Q: A phenylalanine is the only aromatic residue in this largely helical site on the flagellar protein FliT from Methylobacter. What does an antibody Fv need in order to fit there?

The target sequence: MSAIAELLQQLDNFADLIGVAIESGDWDGLNDLLVNRQEVLLTLSTLALSDQERELAVRTMASIQSTDRQFLVIVQSQKETLQKQVASLAHDRKAVQAYQSE

The starting Fv: VH: EVKLLESGGGLVKPGGSLKLSCTASGIILNSYRMSWVRQIPEKRLEWVASILTSGLTSYPDSVAGRFTISRDNVRNILYLQMSSLRSEDTALYYCARTKDLSYWGQGTLVTVSS VL: DIVMTQAAFSNPVTLGTSASISCRSTKSLVDSFGNTYLYWYLQKPGQSPQLLIYQASNRASGVPNRFSSSGSGTDFTLRISRVEAEDVGVYYCAQDLQFQITFGGGTKLEIK

This is the structural model for those sequences.
Amino acid sequence: MSAIAELLQQLDNFADLIGVAIESGDWDGLNDLLVNRQEVLLTLSTLALSDQERELAVRTMASIQSTDRQFLVIVQSQKETLQKQVASLAHDRKAVQAYQSE
Amino acid sequence: EVKLLESGGGLVKPGGSLKLSCTASGIILNSYRMSWVRQIPEKRLEWVASILTSGLTSYPDSVAGRFTISRDNVRNILYLQMSSLRSEDTALYYCARTKDLSYWGQGTLVTVSS
Amino acid sequence: DIVMTQAAFSNPVTLGTSASISCRSTKSLVDSFGNTYLYWYLQKPGQSPQLLIYQASNRASGVPNRFSSSGSGTDFTLRISRVEAEDVGVYYCAQDLQFQITFGGGTKLEIK
Repeated sequence: MSAIAELLQQLDNFADLIGVAIESGDWDGLNDLLVNRQEVLLTLSTLALSDQERELAVRTMASIQSTDRQFLVIVQSQKETLQKQVASLAHDRKAVQAYQSE
Repeated sequence: EVKLLESGGGLVKPGGSLKLSCTASGIILNSYRMSWVRQIPEKRLEWVASILTSGLTSYPDSVAGRFTISRDNVRNILYLQMSSLRSEDTALYYCARTKDLSYWGQGTLVTVSS
Repeated sequence: DIVMTQAAFSNPVTLGTSASISCRSTKSLVDSFGNTYLYWYLQKPGQSPQLLIYQASNRASGVPNRFSSSGSGTDFTLRISRVEAEDVGVYYCAQDLQFQITFGGGTKLEIK
């Protein structure tokens, strides 16, 4: 398998891994995946590509951009939910503390 | 809840063609690699096609040139176009997302017989 | 092509005891980041395959902790502690490297 084919396979696999990390709320794992994916993207950018390889790389990067936009929507929604939950817990804790101090 | 439902199976003569469909709900098909996997009842599983989010497709040698995977991202439907069918293509065909998260339909039966 | 090899039958086990199922690949399934593209599926009678283990060692959501998997490179083992009647079925290993998916022939779990 050529070096470019291995890199493209790794990029496809990162989409799956990132999706799972987001769905499971594994934010530390997500961060590591994004770092590793960026390393593969940088390596890809340094390779001399044939016309066919360049076409595959362009399609793969467009797919990554599209998938990342979808992931950002999901992550923003989860962040908003967590912010509401934290605010609710802080409110409940303050109310309990006020009753206990009386 | 993710639900995948295959359809389009049936009886076809050798050399014939058939197009399978997989309708999906609870999952956006163009966000993931999707695959077709077939199984002769009580026998091994055999992968037959994948389509990546990029649109890149892959096939094993056993079906390359005869099968084409595609999808309609607007209608959220996955397809398998089968041509030049042979008796050894007789199987239950599953639509699936595989790897780290896995969802499988119940399968649609394709029978290739004269 | 990568070939995945499993024995067709496990040794029969008594309910409540442990079972082990082996899988071997002709090539290493590990990439340069340490990801291992080895998956275990269970197909119960009359059902579609269900994922048990992903990336060689991680249990899929909803899978009991009595299922575990170990191994790296080319040799892998699925272990089931405290086997239950509902564990009956065929266990498939699969590899998903290089845009290809290859399943092993399946190992049928038998209970005495």

A: All structures and changes in binding here come from prediction, not measurement. Numbering runs sequentially along each chain; binder residues are marked VH or VL, and unmarked ones are FliT's.

At the start, VL Phe33 rests against that phenylalanine, Phe14. Nearby, VH Arg97 forms a salt bridge with Asp16 and VH Lys99 another with Asp12, while CDR-H1 and CDR-H2 reach the helix carrying Thr60, Ser63 and Gln70. Each mutant is compared with the working design, the best one so far.

Q: What does VH Y32F/D100L do?

A: Predicted binding is about the same, so neither replacement is kept. In CDR-H3, VH Asp100 only grazes the target, whereas leucine lies against Asp16, Leu17 and Val20. VH Phe32 brushes Asp16, where the tyrosine has no steady partner. These contacts, and new salt bridges elsewhere, bring no net benefit.

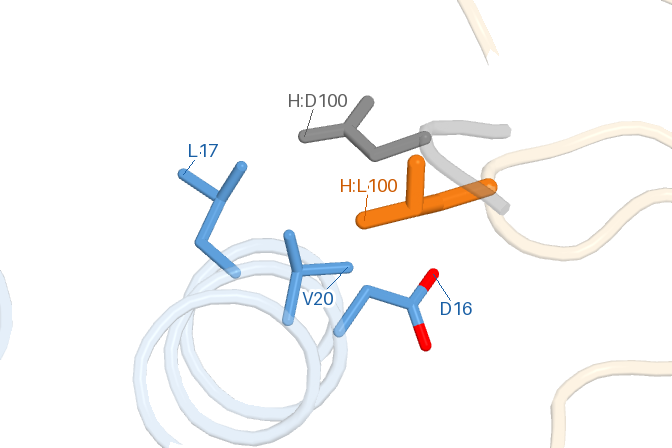
VH D100L beside Asp16, Leu17 and Val20, with the old side chain gray, the new one orange and target residues blue. These views use one predicted model apiece and draw its polar contacts as dashes; only those that persist from model to model count as bonds in the text.

Q: And VH S31D with VL Y54G?

A: This is a far better predicted binder and becomes the working design. In CDR-H1, VH Ser31 hydrogen-bonds to Gln70 alone; aspartate bonds to both Ser66 and Gln70 and touches Thr67. A carboxylate plausibly suits these hydrogen-bond donors, although other contacts shift and the VH Lys99 salt bridge disappears. Framework position VL 54 has no steady target contact before or after, but an indirect contribution cannot be excluded.

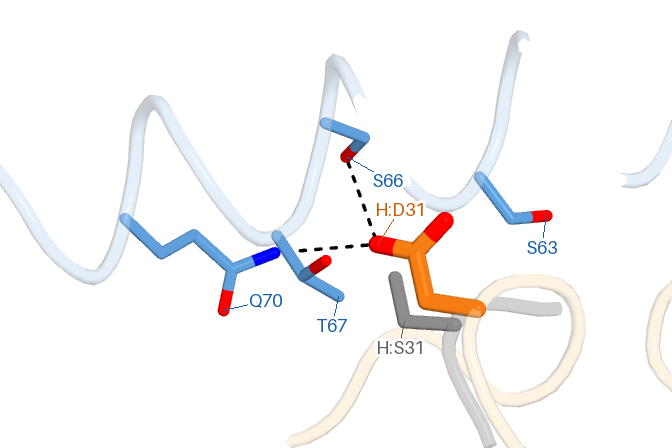
VH S31D near Ser63, Ser66, Thr67 and Gln70, with the old binder laid onto the new pose.

Q: How does VH L52Q/K99G fare?

A: It is a better predicted binder, and both replacements carry forward. VH Leu52 in CDR-H2 sits against Leu8, Gln9 and Asp12, while glutamine only skims the last two. Glycine at VH 99 gives up the lysine's hydrogen bond to Asn13. However, VH Thr53 and VH Ser54 gain hydrogen bonds to Thr60, so the pair may let CDR-H2 settle more favorably.

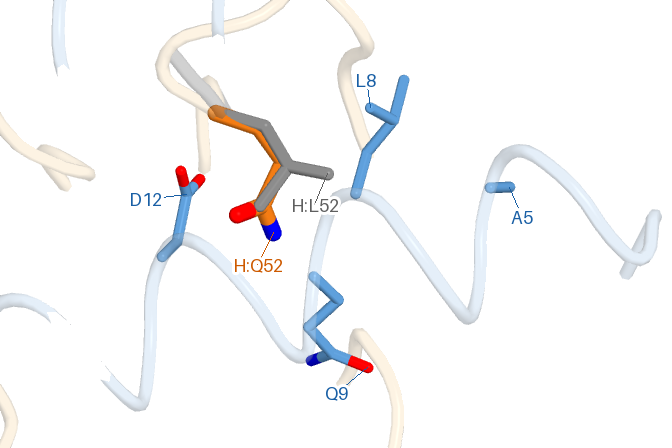
VH L52Q beside Ala5, Leu8, Gln9 and Asp12.

Q: What about VH T53Y/S54L?

A: The mutant is a far poorer predicted binder, with no reliable placement on FliT. In the working design, VH Thr53 hydrogen-bonds to Asp12 and Thr60, and VH Ser54 touches the target's Leu56 and makes a backbone hydrogen bond with Thr60. Larger side chains probably crowd this close-fitting turn, though either could be responsible.

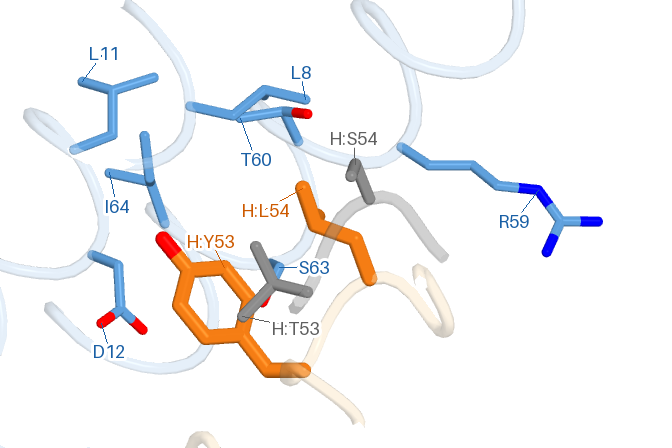
VH T53Y/S54L among Leu8, Asp12, Arg59, Thr60 and Ser63.

Q: What comes of VH D100N with VL N35I?

A: A poorer predicted binder, which is set aside. Asparagine at VH 100 removes a negative charge close to Asp16, makes a backbone hydrogen bond with that residue and touches Leu17. In CDR-L1, isoleucine loses the faint contacts of VL Asn35 with Phe14 and Leu17. The contacts do not readily explain the decline.

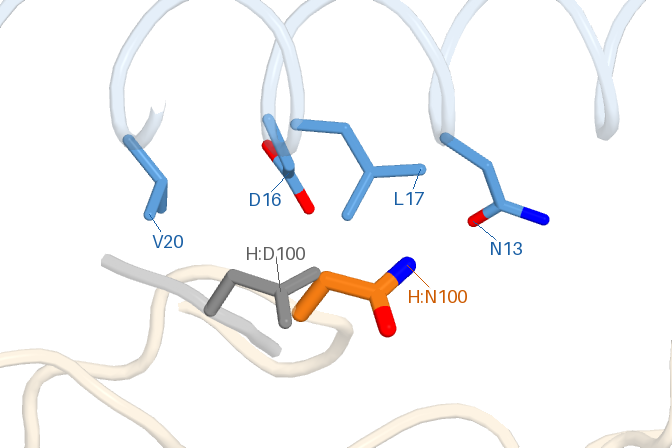
VH D100N near Asn13, Asp16, Leu17 and Val20.

Q: And VH Q52I/R97P?

A: This one is a far poorer predicted binder, and its pose is too uncertain to read. VH Gln52 has only light contacts to lose, but VH Arg97 supplies the salt bridge to Asp16. Proline removes that charge and may distort the base of CDR-H3, a likely cause that the paired replacement leaves unproven.

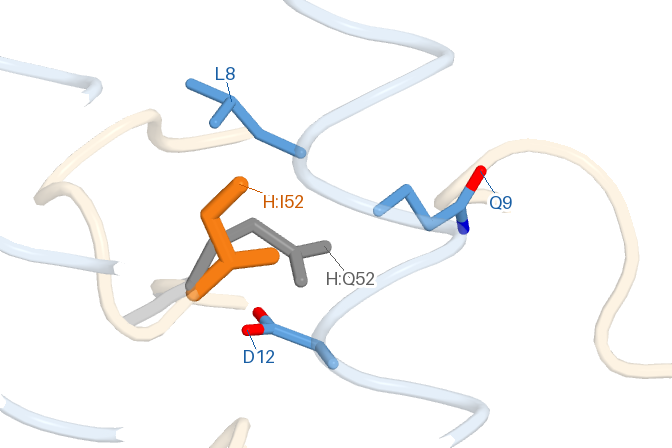
VH Q52I near Leu8, Gln9 and Asp12, with the mutant laid onto the earlier design's pose.

Q: Where does VH S58Y/D100A lead?

A: To a better predicted binder, now the working design. VH Ser58 in CDR-H2 has no steady partner, while tyrosine reaches Met1. Alanine at VH 100 removes the like charge beside Asp16 and itself hardly meets the target. VL Asn35 and VL Asn58 also close onto Leu17 and Val20, respectively. Relieving repulsion with a small residue may help, but charge removal is no guarantee: the leucine and asparagine mutants bring no gain.

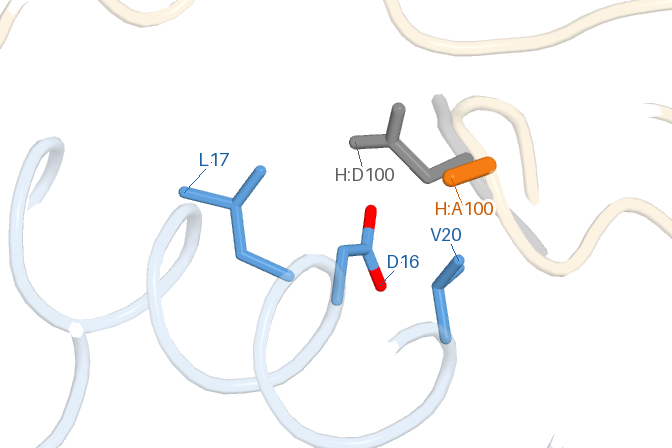
VH D100A beside Asp16, Leu17 and Val20.

Q: What happens with VH Q52G and VL Y37F?

A: The mutant is a comparable predicted binder, so the working design stands. Glycine loses the hydrogen bond that VH Gln52 now makes to Gln9, while VH Tyr58 gains contact there. In CDR-L1, phenylalanine covers Asn13 as VL Tyr37 does, suggesting that the hydroxyl is dispensable.

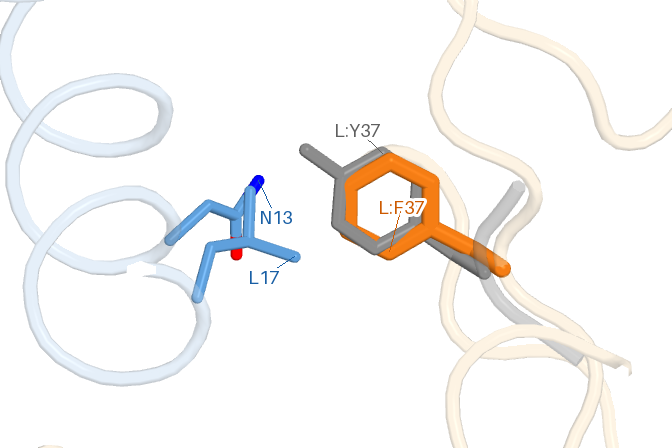
VL Y37F beside Asn13 and Leu17.

Q: And VH N30D/D31S?

A: It is a far poorer predicted binder. Aspartate at VH 30 keeps the asparagine's backbone hydrogen bond with Ser63, but serine at VH 31 loses the bonds to Ser66 and Gln70. This supports a role for VH Asp31 that an acid one position earlier apparently cannot fill, though the new charge might also do harm itself.

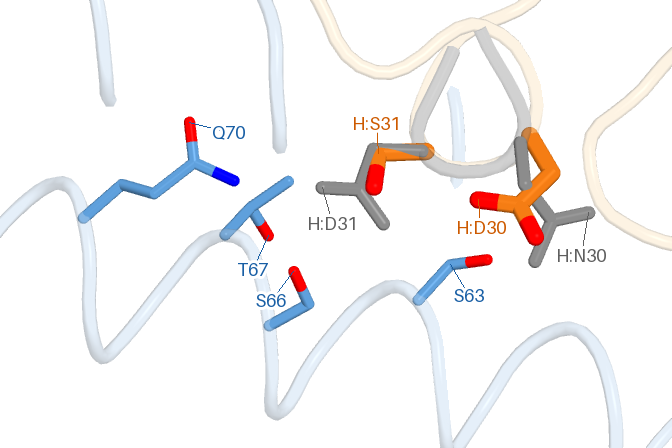
VH N30D/D31S facing Ser63, Ser66, Thr67 and Gln70.

Q: How about VH N30W/S54L?

A: The result is a far poorer predicted binder with no trustworthy pose. Both original residues make backbone hydrogen bonds with one helix, VH Asn30 at Ser63 and VH Ser54 at Thr60, where bulk may be hard to accommodate. Both mutants containing VH S54L fare badly, which casts suspicion on it without isolating it.

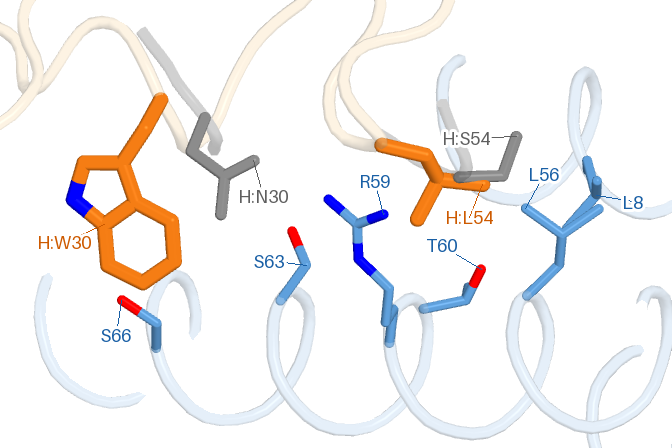
VH N30W/S54L near the target's Leu56, Arg59, Thr60, Ser63 and Ser66.

Q: What does VH N30T/Q52G give?

A: An essentially unchanged predicted binder, which is not kept. Threonine preserves the backbone hydrogen bond with Ser63, an interaction that need not depend on asparagine. Glycine again gives up the bond to Gln9 as VH Tyr58 gains contact there, perhaps compensating.

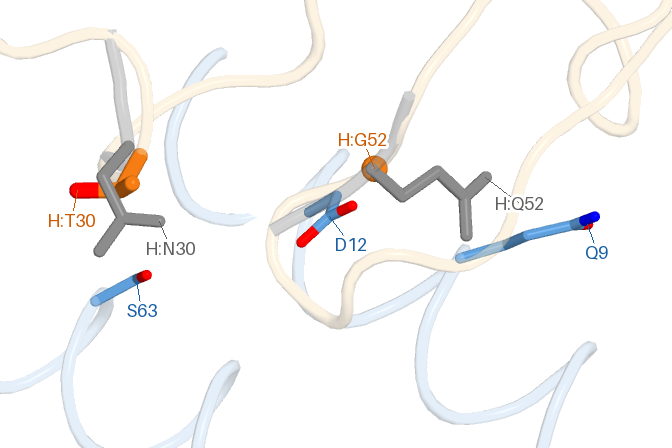
VH N30T/Q52G with Gln9, Asp12 and Ser63.

Q: And VH Q52G with VL Y37L?

A: That combination is a poorer predicted binder. Glycine loses the Gln9 bond as before, and leucine scarcely reaches Asn13, which VL Tyr37 lies against. The mutant pairing the same glycine with VL Phe37 holds level, so the difference points to leucine. A flat ring probably covers the Asn13 amide better than a shorter, branched side chain.

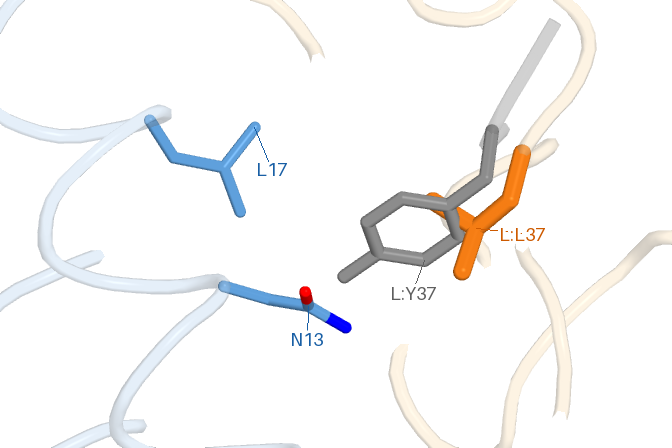
VL Y37L beside Asn13 and Leu17.

Q: What about VH L56K with VL Y37G?

A: This makes a far poorer predicted binder. VH Leu56 in CDR-H2 nestles against Ala5 and the target's own Leu56; lysine keeps only a glancing contact with the latter. Glycine at VL 37 leaves Asn13 without its ring. A charge on a nonpolar patch and the lost aromatic contact could both contribute.

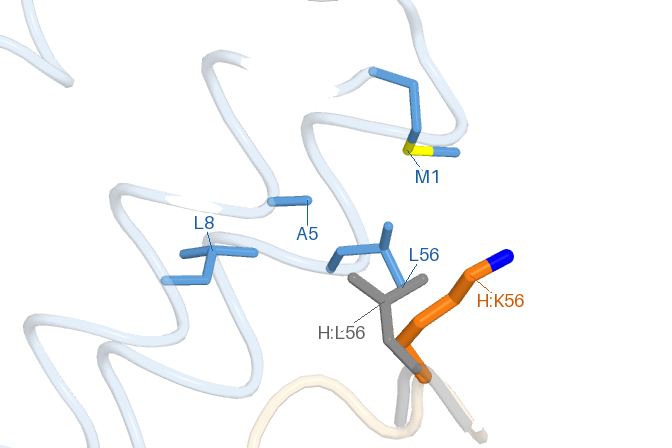
VH L56K near the target's Met1, Ala5, Leu8 and Leu56.

Q: How does VH N30S/Y58N compare?

A: As a predicted binder it is about level, and the working design stays. Serine retains the backbone bond with Ser63. Asparagine at VH 58 loses most of the tyrosine's contact with Met1, while VH Gln52 gains packing against Gln9. The ring on Met1 therefore seems not to be essential.

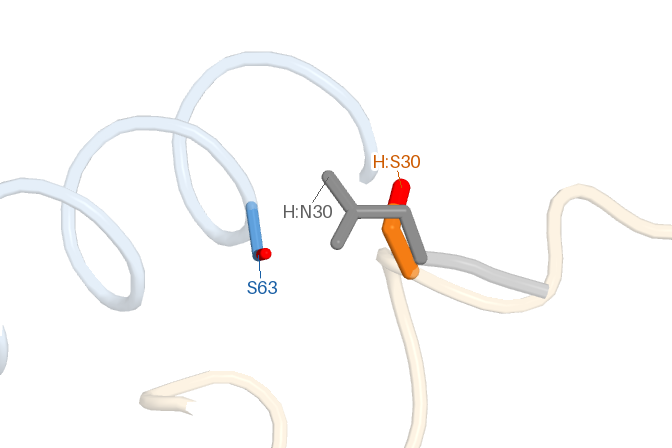
VH N30S beside Ser63.

Q: And VH R33Y with VL F99K?

A: Together they give a far poorer predicted binder. VH Arg33 in CDR-H1 lightly touches Gln9 and Asp12, and tyrosine only Asp12. In CDR-L3, VL Phe99 spreads over Met1, Ala5, Glu6 and Gln9; lysine keeps all but Glu6, and neighboring VL Gln98 loses its backbone bond with Gln9. Losing the ring, or the positive charge near Asp12, may matter more than these modest shifts suggest.

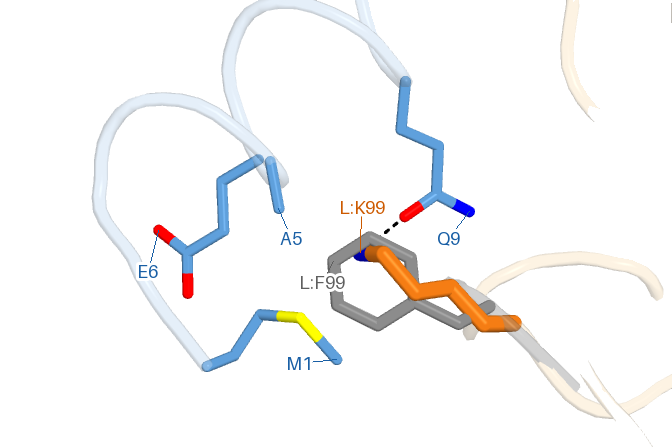
VL F99K against Met1, Ala5, Glu6 and Gln9.

Q: What follows from VH Q52K with VL S32R?

A: A far poorer predicted binder that cannot be placed with confidence. Beforehand, VH Gln52 bonds to Gln9 and VL Ser32 in CDR-L1 just reaches Gln10. Since glycine can be tolerated at VH 52, added bulk or positive charge at either position is a likelier cause than the lost bond.

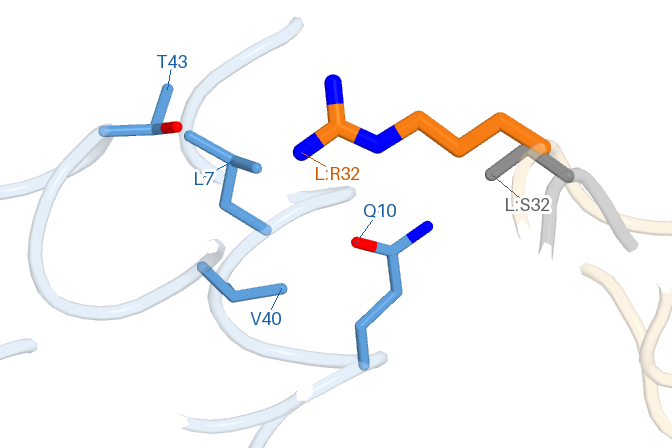
VL S32R near Leu7, Gln10, Val40 and Thr43.

Q: And VL L97R/F99Y?

A: It is neither a better nor a poorer predicted binder to any clear degree, and is not adopted. VL 97 stays at the fringe of the interface as leucine or arginine. Tyrosine at VL 99 keeps a ring against Ala5, Glu6 and Gln9, trading the Met1 contact for a hydrogen bond to the Ser2 backbone.

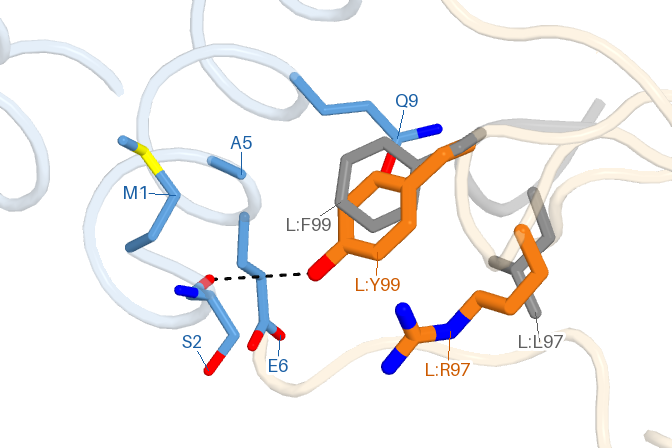
VL L97R/F99Y with Met1, Ser2, Ala5, Glu6 and Gln9.

Q: Which design comes out best overall?

A: The one carrying VH S31D/L52Q/S58Y/K99G/D100A and VL Y54G. It is a far better predicted binder than the starting Fv, with a confidently modelled interface.

Its sequence: VH: EVKLLESGGGLVKPGGSLKLSCTASGIILNDYRMSWVRQIPEKRLEWVASIQTSGLTYYPDSVAGRFTISRDNVRNILYLQMSSLRSEDTALYYCARTGALSYWGQGTLVTVSS VL: DIVMTQAAFSNPVTLGTSASISCRSTKSLVDSFGNTYLYWYLQKPGQSPQLLIGQASNRASGVPNRFSSSGSGTDFTLRISRVEAEDVGVYYCAQDLQFQITFGGGTKLEIK

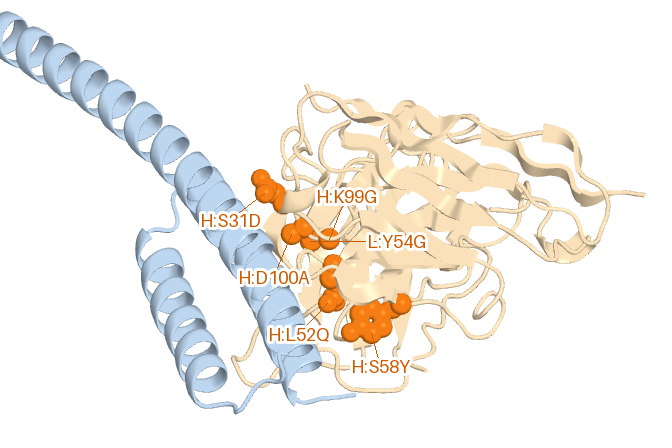
The whole final complex, with FliT pale blue, the Fv pale orange and side chains that differ from the start as orange spheres.

Q: So what does this target want from a binder?

A: With the caution that replacements come in pairs, the predictions favor aspartate at VH 31 facing Ser66 and Gln70, small polar residues at VH 53 and VH 54 by Asp12 and Thr60, and arginine at VH 97 opposite Asp16. Small, uncharged residues at VH 99 and VH 100 accompany gains.

For packing, they favor leucine at VH 56 and aromatic rings at VL 37 over Asn13 and at VL 99 near FliT's N-terminus, where either phenylalanine or tyrosine serves. VL Phe33 remains against Phe14, though no mutant tests it.

VH 30, VH 52 and VH 58 tolerate some smaller side chains. The predictions argue against bulk in the CDR-H2 turn, proline at VH 97, shifting the CDR-H1 acid, stripping the rings from VL 37 or VL 99, and putting long, positively charged side chains into closely fitting positions.